# Nanobody substitutions at a strand-and-loop surface of a CBM2 protein

The surface covered by the binder consists of β-strands bordered by short loops and the N-terminus of the modelled chain. It belongs to a CBM2 domain-containing protein from Streptomyces, of which the sequence here may represent one domain. The binder is a nanobody of 124 residues. All structures and outcomes described here are computed, and none comes from an experiment.

Target sequence: MFHDKTQGSGPVNVRTWYEKSSGGTISAKLGFNYAGTTTWGSTFSQASGTTKSASWDRNWPSDCYSTIGMLSVTGQGTFQTPSGTC

Starting nanobody: DVQLVESGGGLVQPGGSLRLSCAASGRTSSTYAMGWFRQAPGKEREFIGAIHWSLGAAYYAVSEKGRFTISRDNSKNTLYLQMNSLRPEDTAVYYCAADKTRRPAFFSDEYDYWGQGTLVTVSS

Folding the sequences together gives this model.
């Protein structure tokens, strides 16, 4: 699973995505955590050999607060990436 | 192709710390996902965390973040699990797993190679 954030002259773009190479189909949602607050995308079904992604635009100040990419899998729990930083 | 051997399990008191090791040998290509799972009696195997071998990026189950840290030593082909603030609920057999062709995954059915496990008992 991958997570990054990019900031130019406009809003900060936050992305989370999961490349599923094998294993059984899951029902899941992608999200991120910023400053203790978790934001989730829509639930999707993901089979092996596919990539699902979600992105968000945010009007954050230019700071170094970490963001953490997240995947929540129905019936299996929640997983997180390493932090994205400045 | 790949052989995995866990070590470092044992008896530890609640609140204690323990470091597990997983030595990898055989055909250990430069791009791996390696991870830790555990299985308590009567429960399904549970994901703890995984690492992208070449990049060193670690991924965790949310419930374990903060107490457990995954690291690796490329020169020794060894994966580590540092466990702190241990509780009786952490009592389980701890397994190392590897996948030679994929990025880190969270599910046991995505890993091709497994060690035999090392028992960790947390009890007073």
């Amino acid at each position: 699973m991958f997570h990054d954030k990019t900031q130019g002259s406009g809003p900060v773009n936050v992305r989370t995505w999961y490349e599923k190479s094998s294993g059984g189909t899951i029902s899941a949602k992608l999200g991120f955590n910023y400053a203790g607050t978790t934001t989730w995308g829509s639930t999707f079904s993901q089979a092996s050999g596919t990539t699902k992604s979600a992105s968000w635009d945010r009007n954050w100040p230019s700071d170094c607060y970490s963001t953490i990419g997240m995947l929540s899998v129905t019936g299996q729990g929640t997983f997180q990436t390493p932090s994205g930083t400045c | 192709d790949v052989q995995l051997v866990e070590s470092g399990g044992g008896l530890v008191q609640p609140g204690g710390s323990l470091r597990l090791s997983c030595a990898a040998s055989g055909r250990t290509s430069s791009t791996y996902a390696m991870g830790w799972f555990r299985q308590a009696p009567g429960k399904e195997r549970e994901f703890i965390g995984a690492i992208h071998w070449s990049l060193g990026a670690a991924y965790y189950a949310v419930s374990e973040k903060g107490r457990f840290t995954i690291s690796r030593d490329n020169s020794k082909n060894t994966l580590y699990l540092q466990m702190n603030s241990l509780r009786p609920e952490d009592t389980a057999v701890y397994y190392c797993a590897a996948d030679k062709t994929r990025r880190p995954a969270f599910f046991s059915d995505e890993y091709d190679y497994w060690g035999q496990g090392t028992l960790v008992t947390v009890s007073s």

Numbering is sequential along each chain and follows no antibody scheme. The target's strands present Y18, I26, L71, V73 and F79 together with the charged E19 and K20, while its loops supply M1, S21 to G24, T81 and P82. Every substitution is in the nanobody, and each candidate is built on and compared with the reference, the best design up to that point.

## The CDR2 and CDR3 loops

The first candidate, Y59I in CDR2, is predicted to weaken binding. It trades an aromatic ring and its hydroxyl for a branched aliphatic group. Neither it nor the starting nanobody can be placed reliably on the target, so no contact explains the result.

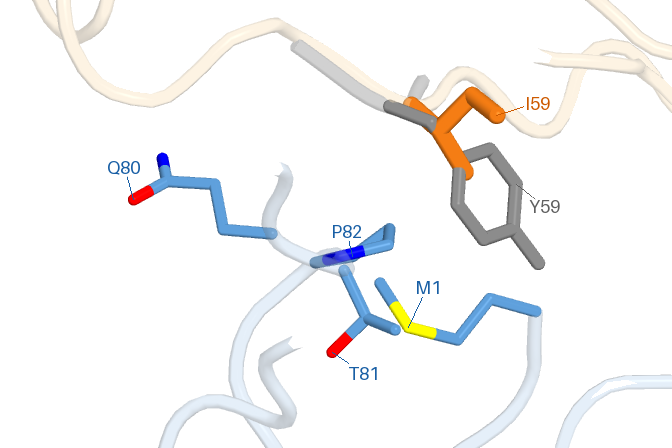
Y59I with target M1, Q80, T81 and P82, showing the old side chain in gray, the new one in orange and target residues in blue. Each close-up shows one of several predicted models, with close polar atoms joined by dashes; the text goes by what most predictions agree on, which may be fewer bonds.

R103F, in CDR3, is disfavored by the calculation. A flexible, positively charged side chain becomes a rigid nonpolar ring, and the binding geometry remains undetermined.

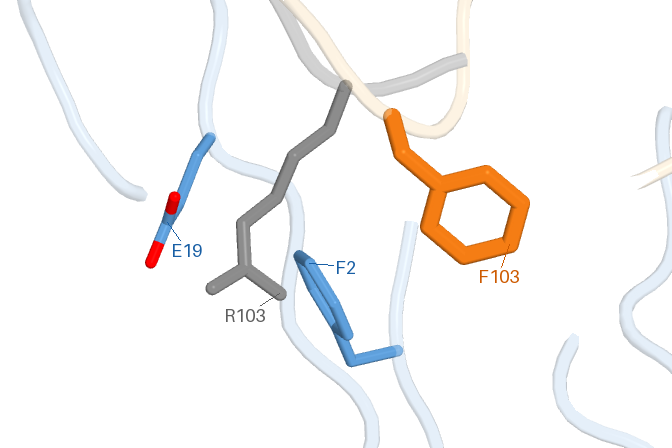
R103F beside target F2 and E19.

Further along CDR3, E110T is computed to be unfavorable. Threonine is shorter than glutamate and uncharged, but the modelled complex is too uncertain to show which difference matters.

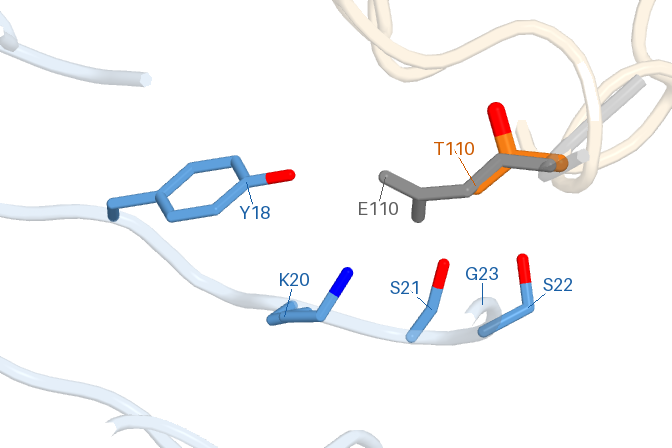
E110T with target Y18, K20, S21, S22 and G23.

The CDR3 pair D109S+E110F is predicted to weaken binding. It removes two adjacent negative charges without producing a dependable pose, and the effects of the two substitutions cannot be separated.

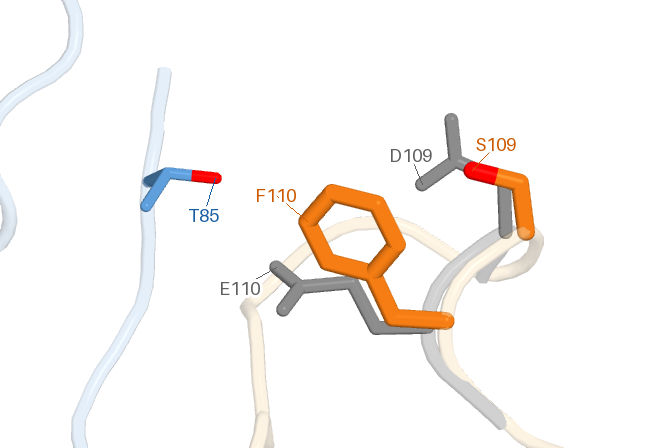
D109S+E110F near target T85, with the old binder laid onto the new pose.

L55K, in CDR2, leaves predicted binding essentially unchanged. Exchanging a hydrophobic side chain for a charged one does not settle the placement, and the starting nanobody remains the reference.

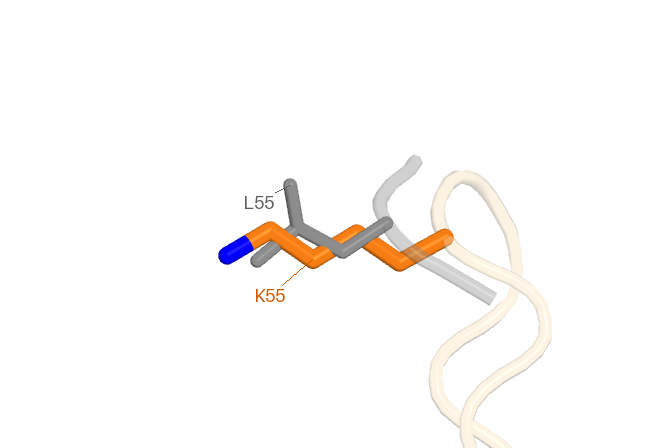
L55K, with no target residue near enough to be drawn.

The calculation disfavors E110L in CDR3. Leucine keeps roughly the bulk of glutamate without its carboxylate. Alongside E110T, this suggests that the acidic group is useful, although there is no trustworthy pose in which to identify a partner.

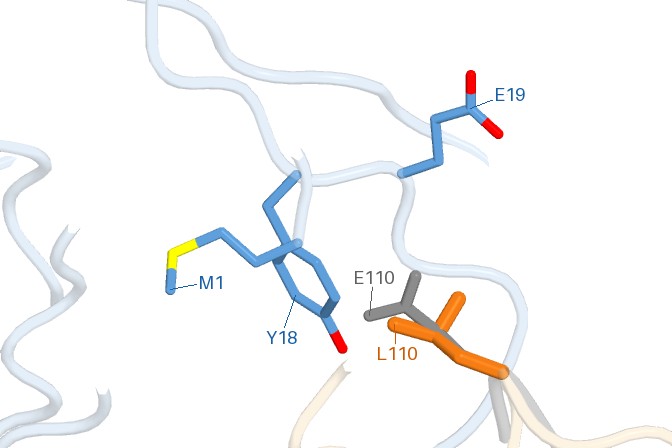
E110L with target M1, Y18 and E19, the old binder being laid onto the new pose.

## The hydrophobic patch and its margin

P104V+F107L, in CDR3, is predicted to strengthen binding and becomes the reference. The nanobody now adopts a pose whose contacts can be interpreted. Its L107 rests against target I26, Q76 and F79, while V104 only grazes target M1 and Y18. Leucine may fit this largely nonpolar patch better than a broad ring, and removing proline may let the loop change shape. Because they arrive together, neither substitution can be credited alone.

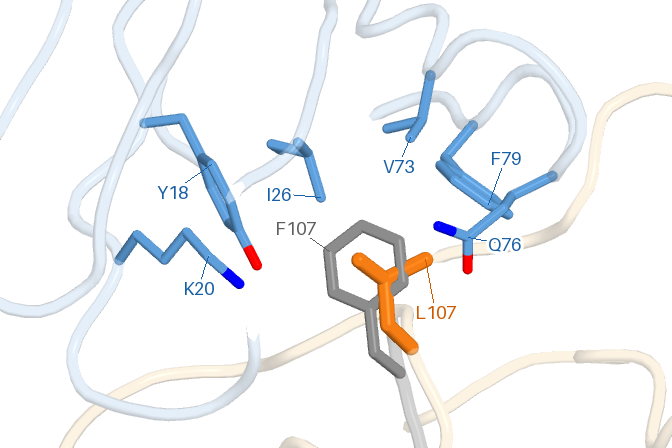
F107L among target Y18, K20, I26, V73, Q76 and F79.

Y59H, in CDR2, is computed to be unfavorable. The tyrosine lies against target T81 and P82. Histidine keeps both contacts and adds a hydrogen bond to the backbone of target M1, so the contacts alone do not explain the decline. Since isoleucine also fares worse here, a plausible inference is that the larger aromatic face of tyrosine suits the proline surface. Y59 is retained.

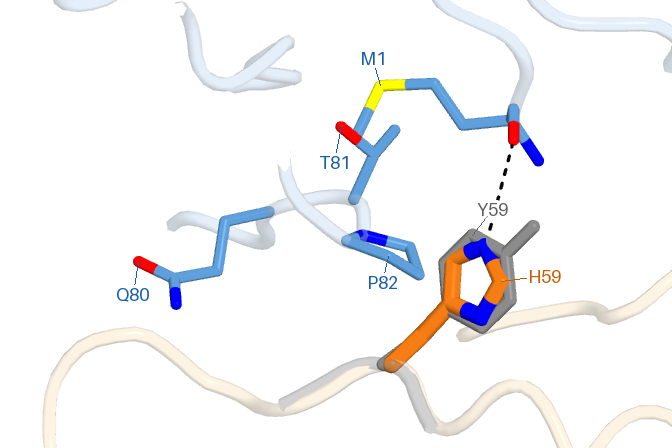
Y59H with target M1, Q80, T81 and P82.

F106M, in CDR3, is favored by the calculation and is carried forward. Methionine meets the same target residues as phenylalanine, namely M1, Y18, L71 and F79, and its backbone gains a hydrogen bond to Y18. Its flexibility may allow it to fill the hydrophobic site while the main chain settles into bonding position.

Other contacts shift as well. Binder A57 now touches target P82, and binder R103 exchanges its salt bridge with target E19 for hydrogen bonds to that residue's backbone and to target S21. The predicted gain may therefore be spread over several positions.

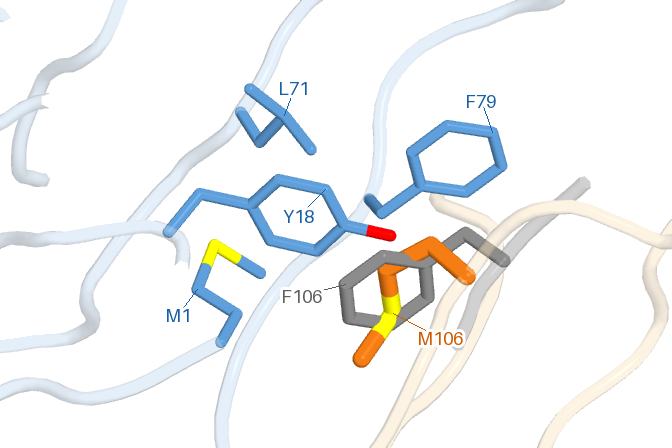
F106M among target M1, Y18, L71 and F79.

## CDR3 along the target's Y18 to I26 segment

E110Y is predicted to weaken binding greatly. In the reference, the glutamate both leans on and hydrogen-bonds to target Y18, and it forms a salt bridge with target K20. With tyrosine, a reliable pose is lost. Like threonine, leucine and phenylalanine before it, tyrosine cannot supply a negative charge opposite the lysine, which offers a common explanation for these results.

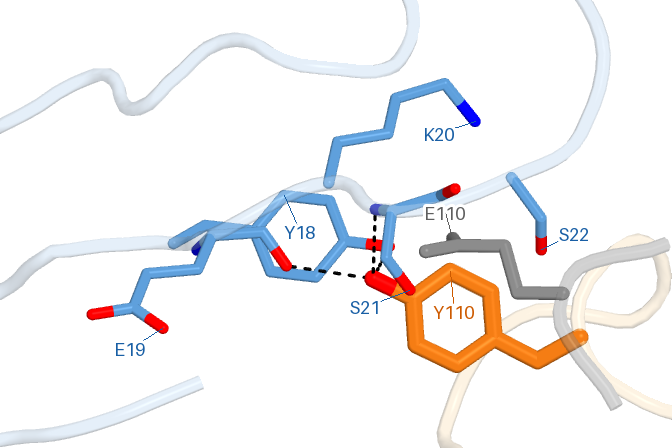
E110Y with target Y18, E19, K20, S21 and S22.

R102T+L107F is strongly disfavored by the calculation. Binder R102 only brushes target F2 and E19, whereas L107 sits against target I26, Q76 and F79. The candidate has no well-defined placement. Restoring phenylalanine may crowd the leucine site, but removal of the arginine could also be responsible.

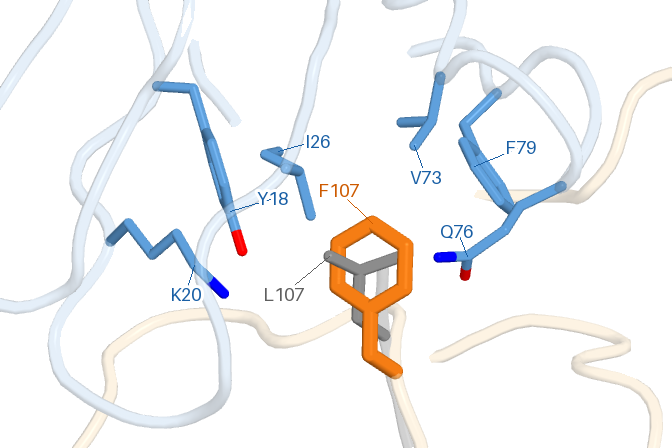
L107F among target Y18, K20, I26, V73, Q76 and F79.

A105S+D109Y is computed to be highly unfavorable, and the reference stays as it is. Binder A105 makes marginal contact with target Y18, while D109 lies against target G23 and hydrogen-bonds to the backbone of G24. After substitution, the complex cannot be modelled with confidence. A glycine loop exposes its backbone to small polar groups such as aspartate, so tyrosine may be a poor match, though the serine's contribution is unresolved.

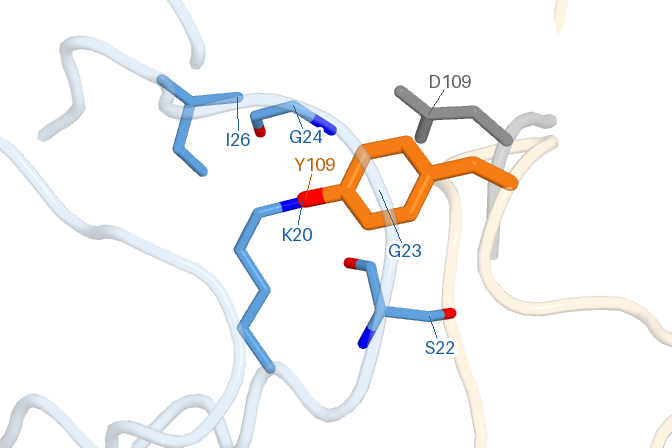
D109Y with target K20, S22, G23, G24 and I26, the variant being laid onto the earlier design's pose.

## CDR2 beside target P82

A57S is predicted to strengthen binding and joins the reference. Serine rests on target P82 just as alanine does, and elsewhere binder R103 loses its hydrogen bond to the backbone of target E19. The added hydroxyl has no identified bonding partner on the target, so the contacts leave this gain unexplained.

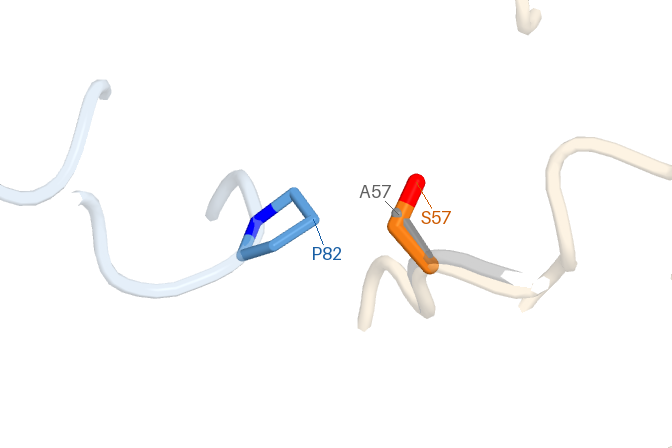
A57S beside target P82.

## CDR3 from the target's N-terminus to its glycine loop

The reversion M106F is computed to be strongly unfavorable. Phenylalanine still reaches target M1, Y18, L71 and F79, but the backbone hydrogen bond to Y18 disappears. Packing is also lost between binder R103 and target F2, and between binder E110 and target Y18. The rigid ring appears to disturb the seating of the surrounding loop, consistent with the earlier preference for methionine.

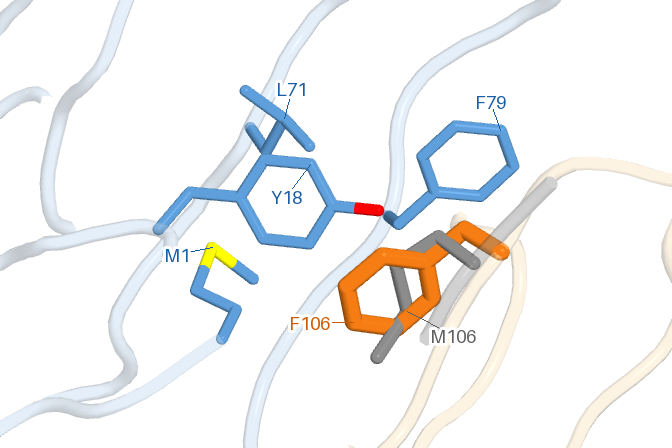
M106F among target M1, Y18, L71 and F79.

The calculation heavily disfavors R102G. The arginine's glancing contacts with target F2 and E19 give way to no persistent contact, while binder R103 gains packing against target S21. These small changes do not account for so large an effect. Glycine may make CDR3 too flexible, or the arginine may contribute through its charge or by supporting the loop.

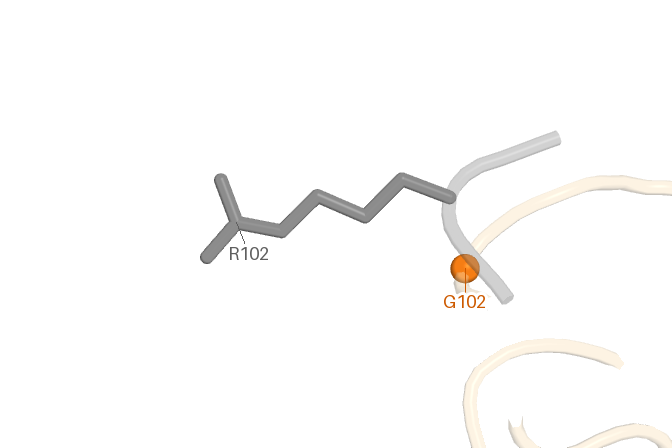
R102G, with no target residue close enough to be shown.

V104I+D109M is predicted to weaken binding severely. In the current reference, V104 shares a main-chain hydrogen bond with target M1, and D109 engages target G23 and the backbone of G24. The candidate yields no dependable pose. Methionine cannot reproduce the hydrogen bonding of a carboxylate, and isoleucine adds bulk near the target's N-terminus, so either could contribute.

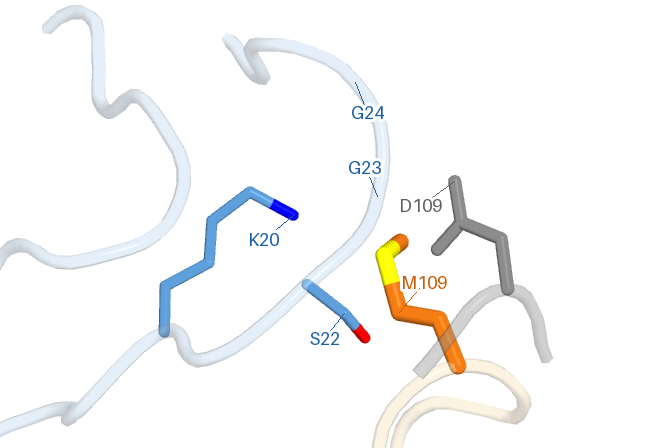
D109M with target K20, S22, G23 and G24.

M106I is computed to be very unfavorable. Methionine contacts target M1, Y18, L71 and F79 and bonds to Y18 through its backbone, whereas the isoleucine candidate cannot be placed reliably. Together with the phenylalanine results, this suggests that hydrophobicity is insufficient and that the site prefers a flexible, unbranched chain.

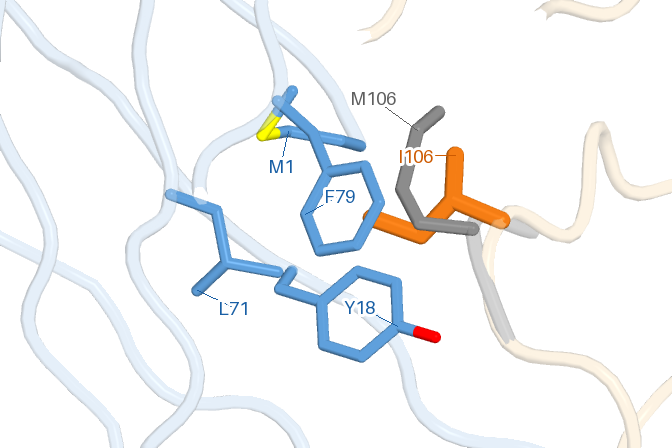
M106I among target M1, Y18, L71 and F79.

## The interface as a whole

The best design overall carries A57S+P104V+F106M+F107L. Its predicted binding is far better than that of the starting nanobody, although its interface is modelled with only moderate confidence.

Final nanobody: DVQLVESGGGLVQPGGSLRLSCAASGRTSSTYAMGWFRQAPGKEREFIGAIHWSLGSAYYAVSEKGRFTISRDNSKNTLYLQMNSLRPEDTAVYYCAADKTRRVAMLSDEYDYWGQGTLVTVSS

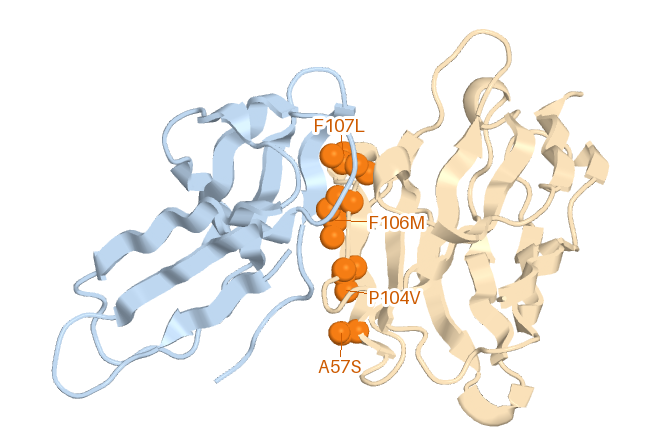
The whole final complex, with the target in pale blue, the binder in pale orange and the side chains that differ from the start as orange spheres.

The predictions favor a binder whose CDR3 covers the hydrophobic strand surface with aliphatic side chains. Methionine is preferred at 106, against target M1, Y18, L71 and F79. Leucine at 107 covers target I26, V73, Q76 and F79, and is favored in combination with valine at 104. Polar residues flank this core: acidic E110 pairs with target K20 and Y18, short acidic D109 meets the glycine loop, and long R103 reaches target F2 and S21.

A second contact area centers on the target's T78 to P82 segment. Here the calculation favors tyrosine at binder position 59 and serine at 57. In the framework, Y60 and V62 form main-chain hydrogen bonds with target Q80 and T78, respectively, while F47, A61 and V62 contact target F79 and K65 contacts target Q80. The side-chain preferences of these framework positions are untested.

The predictions argue against phenylalanine or isoleucine at binder position 106, an uncharged residue at 110, histidine or isoleucine at 59, and phenylalanine at 103. Replacing D109 or restoring F107 also looks risky, although that evidence comes only from paired substitutions. Glycine at 102 is strongly disfavored too, even though the arginine it replaces scarcely meets the target.